# Reading a nanobody interface on a bacterial monooxygenase

The nanobody studied here covers a largely helical surface, and a neighbouring strand, of an antibiotic biosynthesis monooxygenase from Rhodospirillaceae. Every structure and binding outcome below comes from computation, not experiment.

Target: MFVAMNRFKVLADQAPAFEAIWRGREGRLGRQPGFLSFHLLRGPAAEGHVLYVSHACWRTEADFEAWAHSEAFAAAHRNGGQTRALLSEGPQFEGFTVVLTEGEDGSA

Starting nanobody: EVQLAESGGGLVEPGGSLRLSCAASGRTISNYSVGWGRQAPGKQRELVATISRKGKPHYVDSVKGRFTISRDNAKNTVYLQMNSLKPEDTAVYYCNAAQLDDAWLQYLSWGQGTQVTVSS

Here is the predicted structure of the unmutated complex.
């Protein structure tokens, strides 16, 4: 399992607009091969910004890479200028291989 | 803005080899995942291989063991080494670059491509 995360430093007065862009986006990931889940996370407020993290789980890193080079990815990014105006600085991407999983009942 | 130029295509006999290049300009490619795709006449474009920012390659089953993708960040270039070429590898080959979570970077559309023809 592979987890893709992106950190966004959103201008504090733009947090509602940032969330609205994500709620209104089209081309949901649910139809992509190997996609498992997506969350947009709101973190703490600090000095003029609120931290956000996009958190996406994929069956494999290869599935994530295939999506990143797809027309579905291109369509999702055609409106990227709307998001950029709301950030104090650019997003930071990190990819992670899952090495341990535990469910609600303690099962892995 | 990143611009990509494909080169290295040509005519080759079955079993032969070619090395394709995807040269980037405008920005360093070190922050991008790079993919190679191909489109045969009358077919949809298909992904062939990708290489992550950290150099981890991925291949589709039809080219595993024959194709090798690599990157040289110092030359701002990604390569596709194609060995043991078959007639079904005949296509126009394209590259693109992606940064998944950079909402203001433009998706780089596939360029003009480079023709690879495998024929006896």
């Amino acid at each position: 399992m592979f987890v893709a995360m992106n950190r966004f430093k959103v201008l504090a007065d733009q947090a509602p607009a940032f969330e609205a862009i994500w709620r209104g986006r089209e081309g949901r990931l649910g139809r992509q091969p190997g996609f498992l889940s997506f969350h947009l996370l709101r973190g703490p407020a600090a000095e003029g910004h609120v931290l956000y993290v996009s958190h996406a789980c994929w069956r494999t890193e290869a599935d994530f890479e295939a999506w990143a080079h797809s027309e579905a990815f291109a369509a999702a990014h055609r409106n990227g200028g709307q998001t950029r105006a709301l950030l104090s600085e650019g997003p930071q991407f990190e990819g992670f291989t899952v090495v341990l999983t535990e469910g609600e009942d303690g099962s892995a | 803005e990143v611009q990509l130029a494909e080169s290295g295509g040509g005519l080759v006999e079955p079993g032969g080899s070619l090395r394709l290049s995807c040269a980037a300009s405008g920005r360093t490619i070190s922050n991008y995942s790079v993919g190679w795709g191909r489109q045969a006449p009358g077919k949809q474009r298909e992904l062939v291989a990708t290489i992550s920012r950290k150099g981890k390659p991925h291949y589709v089953d039809s080219v595993k063991g024959r194709f090798t993708i690599s990157r040289d960040n110092a030359k701002n270039t990604v390569y596709l080494q194609m060995n043991s070429l078959k007639p079904e590898d005949t296509a126009v080959y394209y590259c693109n670059a992606a940064q998944l979570d950079d909402a203001w970077l433009q998706y780089l559309s596939w360029g003009q491509g480079t023709q690879v023809t495998v024929s006896s």

Numbering runs sequentially along each chain, without an antibody scheme. At the start, the binder's CDR1 loop meets target E65 and H69, CDR2 reaches target E61 and its surroundings, and CDR3 extends from target H69 over the aromatic F64, F73 and F93. Each mutant is built on, and compared with, the best design so far, called the reference.

## 1. W104M

Problem: How is predicted binding affected by W104M in CDR3?

Solution: It isn't, really. Tryptophan only grazes target R84, whereas flexible methionine lies against target W22, L29, W67 and H77, with a backbone hydrogen bond to H77. The added contacts bring no clear benefit, so W104 stays.

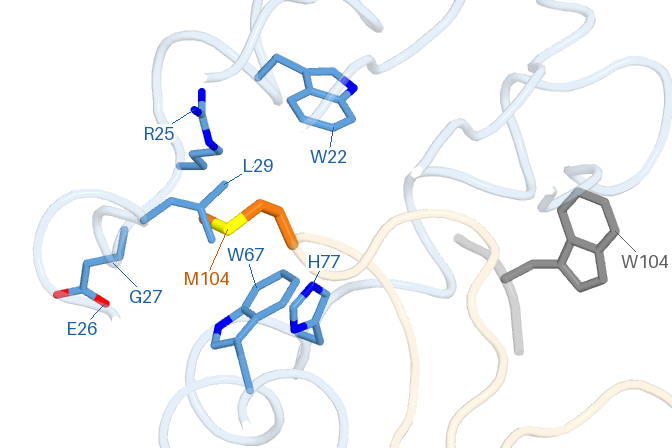
W104M near target W22, L29, W67 and H77, with the old binder overlaid on the new pose, the old side chain gray, the new one orange and target residues blue. In every panel, a dashed line is a polar contact in that particular model; only those that persist from model to model count as bonds in the text.

## 2. R53T, K56G, H58Y

Problem: Consider R53T, K56G and H58Y in CDR2. Do they raise, lower or preserve predicted binding?

Solution: They lower it. In the reference, R53 hydrogen-bonds to the backbone of target F93, K56 forms a salt bridge with target E61, and H58 touches target E61 and A62. The mutant cannot be placed reliably and is dropped. Losing positive charge beside an acidic helix may contribute.

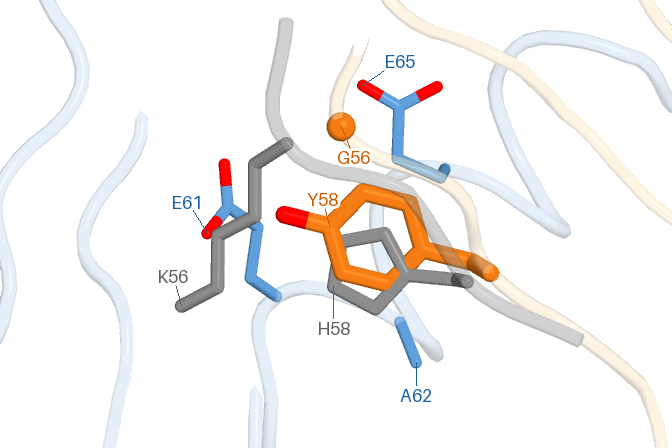
H58Y and K56G beside target E61, A62 and E65.

## 3. Q99R, L105S, L108I

Problem: Do Q99R, L105S and L108I in CDR3 favour or disfavour modelled binding?

Solution: They favour it. None of the original residues holds a steady contact, but the smaller S105 now meets target F73, as does binder Y107. In the framework, L47 gains target H69 while R45 loses its salt bridge to target E71. The loop may settle better, though no substitution can be credited alone. This mutant becomes the reference.

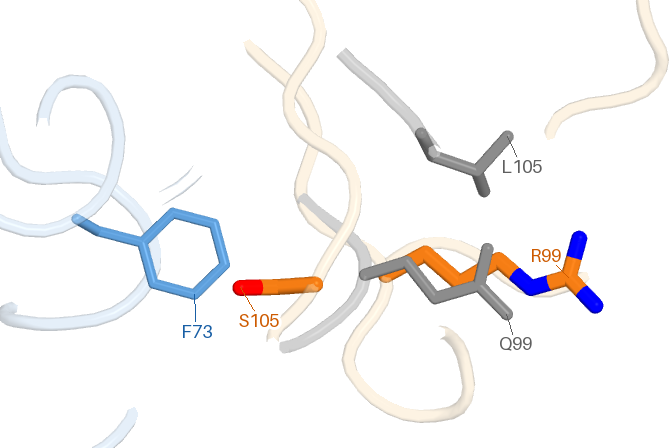
L105S and Q99R with target F73, the old binder overlaid on the new pose.

## 4. G35A, A103L, Q106G

Problem: Is G35A in CDR1, with A103L and Q106G in CDR3, a predicted upgrade over the reference?

Solution: Yes, it's an upgrade. A35 rests on target H69, which glycine hardly reaches. Where A103 meets only target R84, leucine spreads across target G80, T83, R84 and P91. G106 replaces glutamine's packing on target H77 with a backbone hydrogen bond. Binder L100 also gains target W67, while binder L47 and T50 leave H69. Fuller nonpolar packing is a plausible cause, and all three substitutions are carried forward.

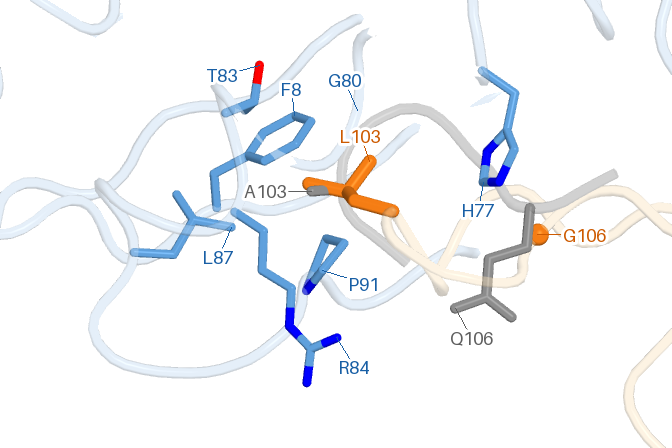
A103L and Q106G among target H77, G80, T83, R84 and P91.

## 5. K56R, D101E, G106K

Problem: How is computed binding affected by K56R in CDR2, with D101E and G106K in CDR3?

Solution: Very negatively. R56 keeps the salt bridge to target E61, and E101 still touches target Q92 and F93. However, K106 loses the hydrogen bond to target H77, and binder L103 leaves target G80, T83 and R84. Glycine may permit a backbone shape that lysine resists, though its role is not isolated. The reference stands.

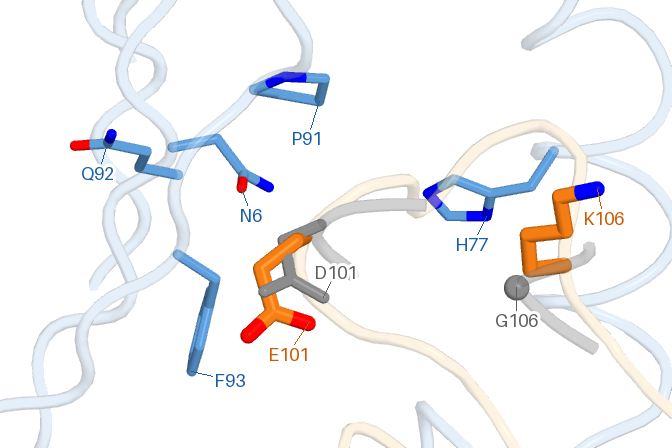
D101E and G106K with target H77, Q92 and F93.

## 6. W104Y

Problem: Consider W104Y in CDR3. Does it raise, lower or preserve predicted binding?

Solution: It raises it. Tyrosine keeps the packing on target G81 and R84 that tryptophan makes in the current reference, and adds a backbone hydrogen bond to target H77. Methionine makes that bond too, in an earlier background and without benefit, so the gain may come from combining it with ring packing. Y104 joins the reference.

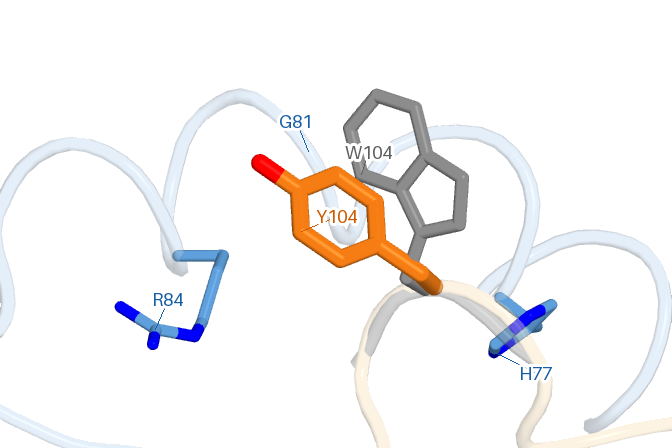
W104Y beside target H77, G81 and R84.

## 7. D101T

Problem: Does D101T in CDR3 favour or disfavour modelled binding?

Solution: It strongly disfavours it. Aspartate touches target F93; threonine adds target P91 and Q92, and binder D102 gains a salt bridge to target R84. Meanwhile binder L103 loses target G80, R84 and P91. The local gains seem to cost the leucine its seat, so D101 stays.

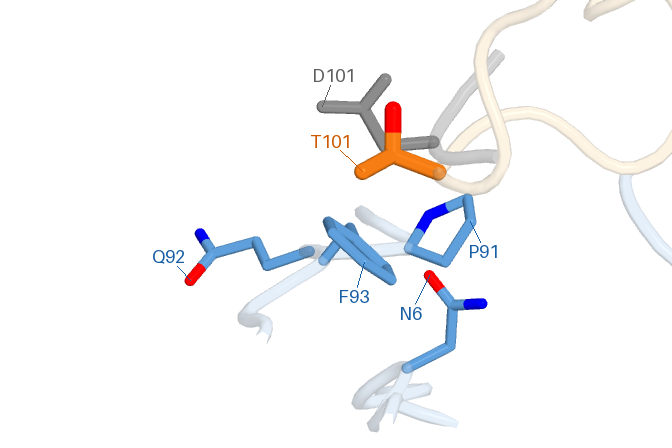
D101T near target N6, P91, Q92 and F93.

## 8. N96Q

Problem: Is N96Q, at the base of CDR3, an upgrade for predicted binding?

Solution: No, it's a large downgrade. Asparagine hydrogen-bonds to the side chain and backbone of target H69. Glutamine loses the backbone bond, and binder A98 leaves target A68. The same amide, placed one carbon farther out, apparently fits less well. N96 is retained.

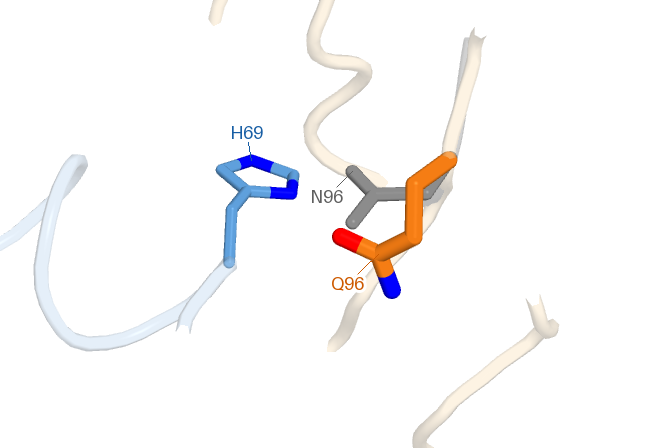
N96Q beside target H69.

## 9. V34A, R99K, S105G

Problem: How is expected binding affected by V34A in CDR1, with R99K and S105G in CDR3?

Solution: Very negatively. Before and after, these positions only brush target H69, F73 and H77, respectively, so their own contacts do not explain the result. Elsewhere, despite some new contacts, binder L100 loses target W67 and binder L103 loses target G80 and R84, suggesting an altered loop shape. The mutant is set aside.

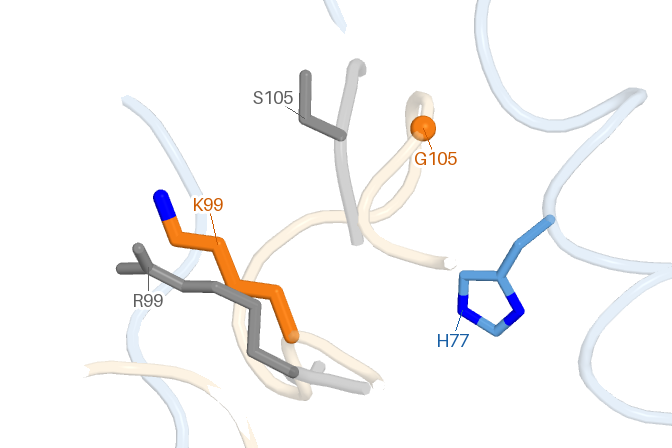
S105G and R99K with target H77.

## 10. H58M, L100F, L103N

Problem: Consider H58M in CDR2, with L100F and L103N in CDR3. Do they raise, lower or preserve computed binding?

Solution: They lower it sharply. M58 adds target E65 to histidine's contacts, and the bulkier F100 trades target W67 for A68. Polar N103 hydrogen-bonds to target H77 but gives up leucine's whole patch on target G80, T83, R84 and P91. That lost packing is a likely contributor, and the reference is unchanged.

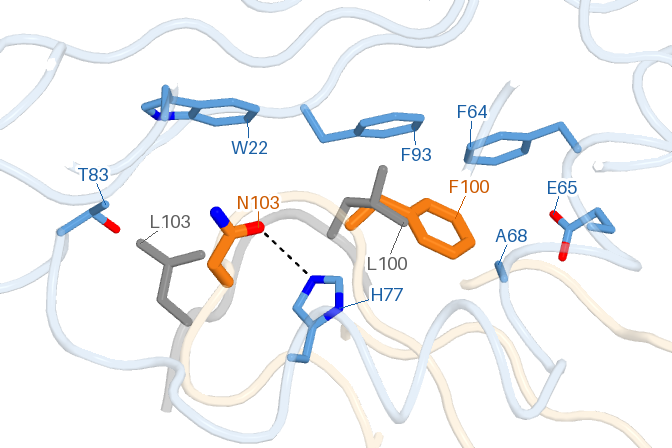
L100F and L103N among target F64, A68, H77, T83 and F93.

## 11. S52G, L100V, L103I

Problem: Does S52G in CDR2, with L100V and L103I in CDR3, favour or disfavour predicted binding?

Solution: The combination strongly disfavours it. Position 52 still only skims target E65, V100 keeps leucine's partners, and I103 loses target G80. Such small contact changes hardly explain the drop. Valine and isoleucine branch closer to the backbone than leucine, which may strain the fit. None is kept.

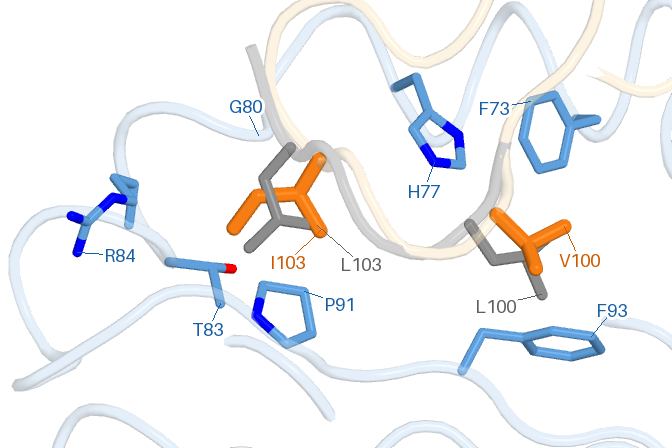
L100V and L103I among target F73, G80, T83, R84, P91 and F93.

## 12. N96Q, D101F, D102S

Problem: Are N96Q, D101F and D102S in CDR3 a modelled upgrade over the reference?

Solution: No, they're a large downgrade. In the reference, N96 bonds to target H69, D101 touches target F93 and D102 grazes target H77. The mutant yields no trustworthy pose for comparison and is discarded. N96Q is already costly alone, so the effect of removing the aspartates is unclear.

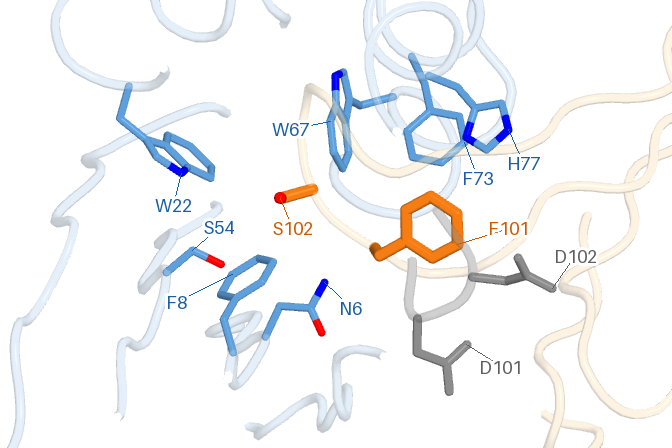
D101F and D102S overlaid on the earlier design's pose, near target N6, W67, F73 and H77.

## 13. N96E

Problem: How is predicted binding affected by N96E in CDR3?

Solution: Very negatively. Glutamate still hydrogen-bonds to target H69 and also touches target F73, but the bond to the H69 backbone disappears. The pose shifts, and binder K56 and H58 stop packing against target E61. Glutamate and glutamine share both extra length and this lost bond, which points to reach more than charge. N96 stays.

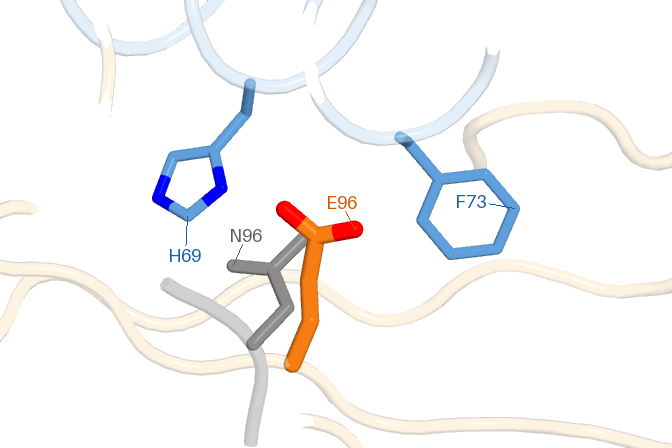
N96E beside target H69 and F73.

## 14. D101S, G106R, Y107K

Problem: Consider D101S, G106R and Y107K in CDR3. Do they raise, lower or preserve expected binding?

Solution: They lower it greatly. In the reference, D101 meets target F93, G106 bonds to target H77, and Y107 covers target F73, A74 and H77. The mutant's placement is too uncertain to assign contacts. Losing the ring and adding positive charge could both matter. The reference holds.

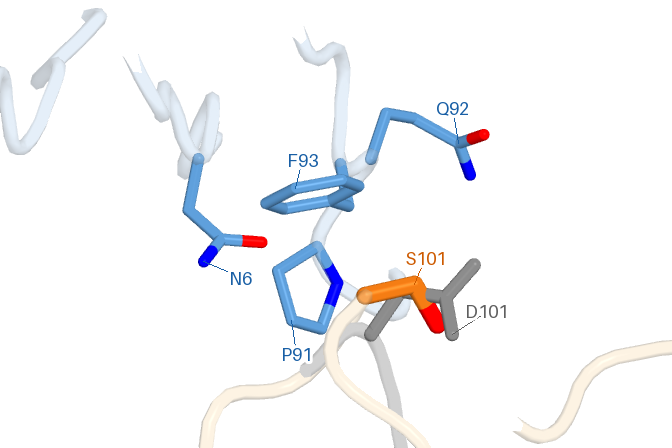
D101S near target N6, P91, Q92 and F93.

## 15. L100I

Problem: Does L100I in CDR3 favour or disfavour computed binding?

Solution: It disfavours it. Both isomers make a backbone hydrogen bond to target N6 and nestle among target F64, W67, F73 and F93, while binder D101 gains target P91 in the mutant. The contacts offer no explanation, but leucine's shape may suit this aromatic pocket better. L100 remains.

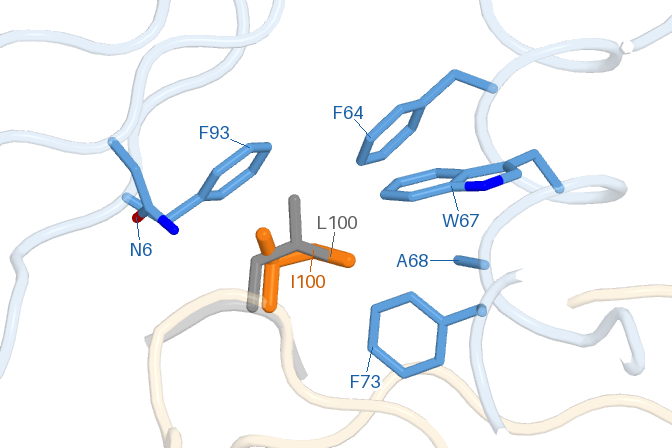
L100I among target N6, F64, W67, F73 and F93.

## 16. S33Y

Problem: Is S33Y in CDR1 an upgrade for predicted binding?

Solution: No, it's a large downgrade. Serine hydrogen-bonds to target E65 and H69, whereas the tyrosine mutant has no dependable bound arrangement. Its ring is probably too large for a site where a small hydroxyl sits close to the helix. S33 is kept.

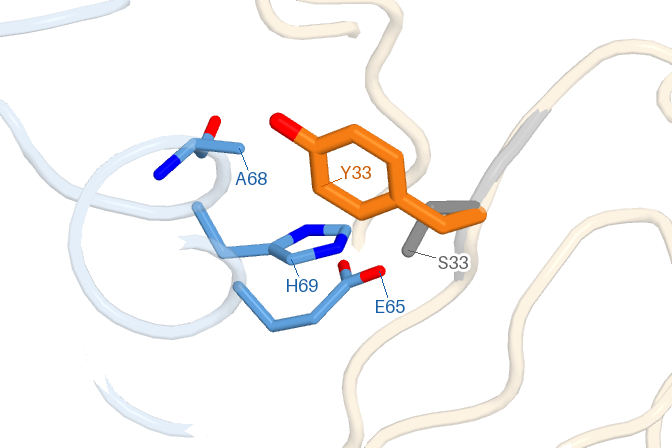
S33Y overlaid on the earlier design's pose, beside target E65, A68 and H69.

## What this target wants

The best design is mutant 6, which carries G35A, Q99R, A103L, W104Y, L105S, Q106G and L108I. It is predicted to bind far better than the start, with a confidently modelled interface.

Final nanobody: EVQLAESGGGLVEPGGSLRLSCAASGRTISNYSVAWGRQAPGKQRELVATISRKGKPHYVDSVKGRFTISRDNAKNTVYLQMNSLKPEDTAVYYCNAARLDDLYSGYISWGQGTQVTVSS

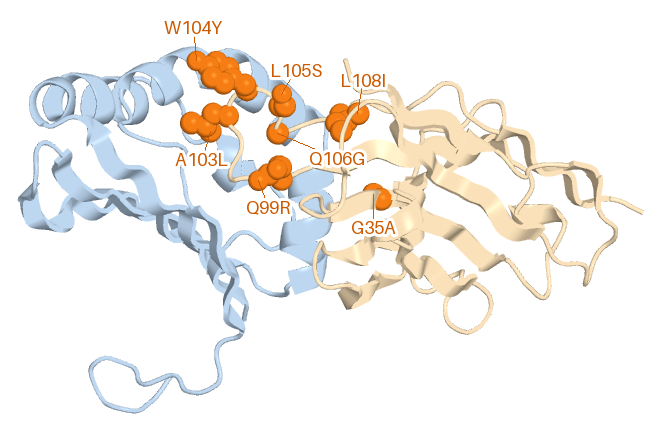
The final complex, with the target pale blue, the binder pale orange and side chains that differ from the start as orange spheres.

Around target E65 and H69, the predictions favour short polar binder residues, S33 and N96, with a small A35 alongside. They favour leucine at binder position 100 for the aromatic pocket, aspartate at 101 beside target F93, and tyrosine at 104 against target G81 and R84.

With less certainty, because the evidence comes from grouped substitutions, they favour binder L103 across target G80, T83, R84 and P91, binder G106 and aromatic Y107 near target H77, and a positive side chain at binder position 56 facing target E61.

The predictions argue against bulk at binder position 33, extra length at 96, branching near the backbone at 100, and substitutions that pull L103 off its patch, even when new contacts appear elsewhere.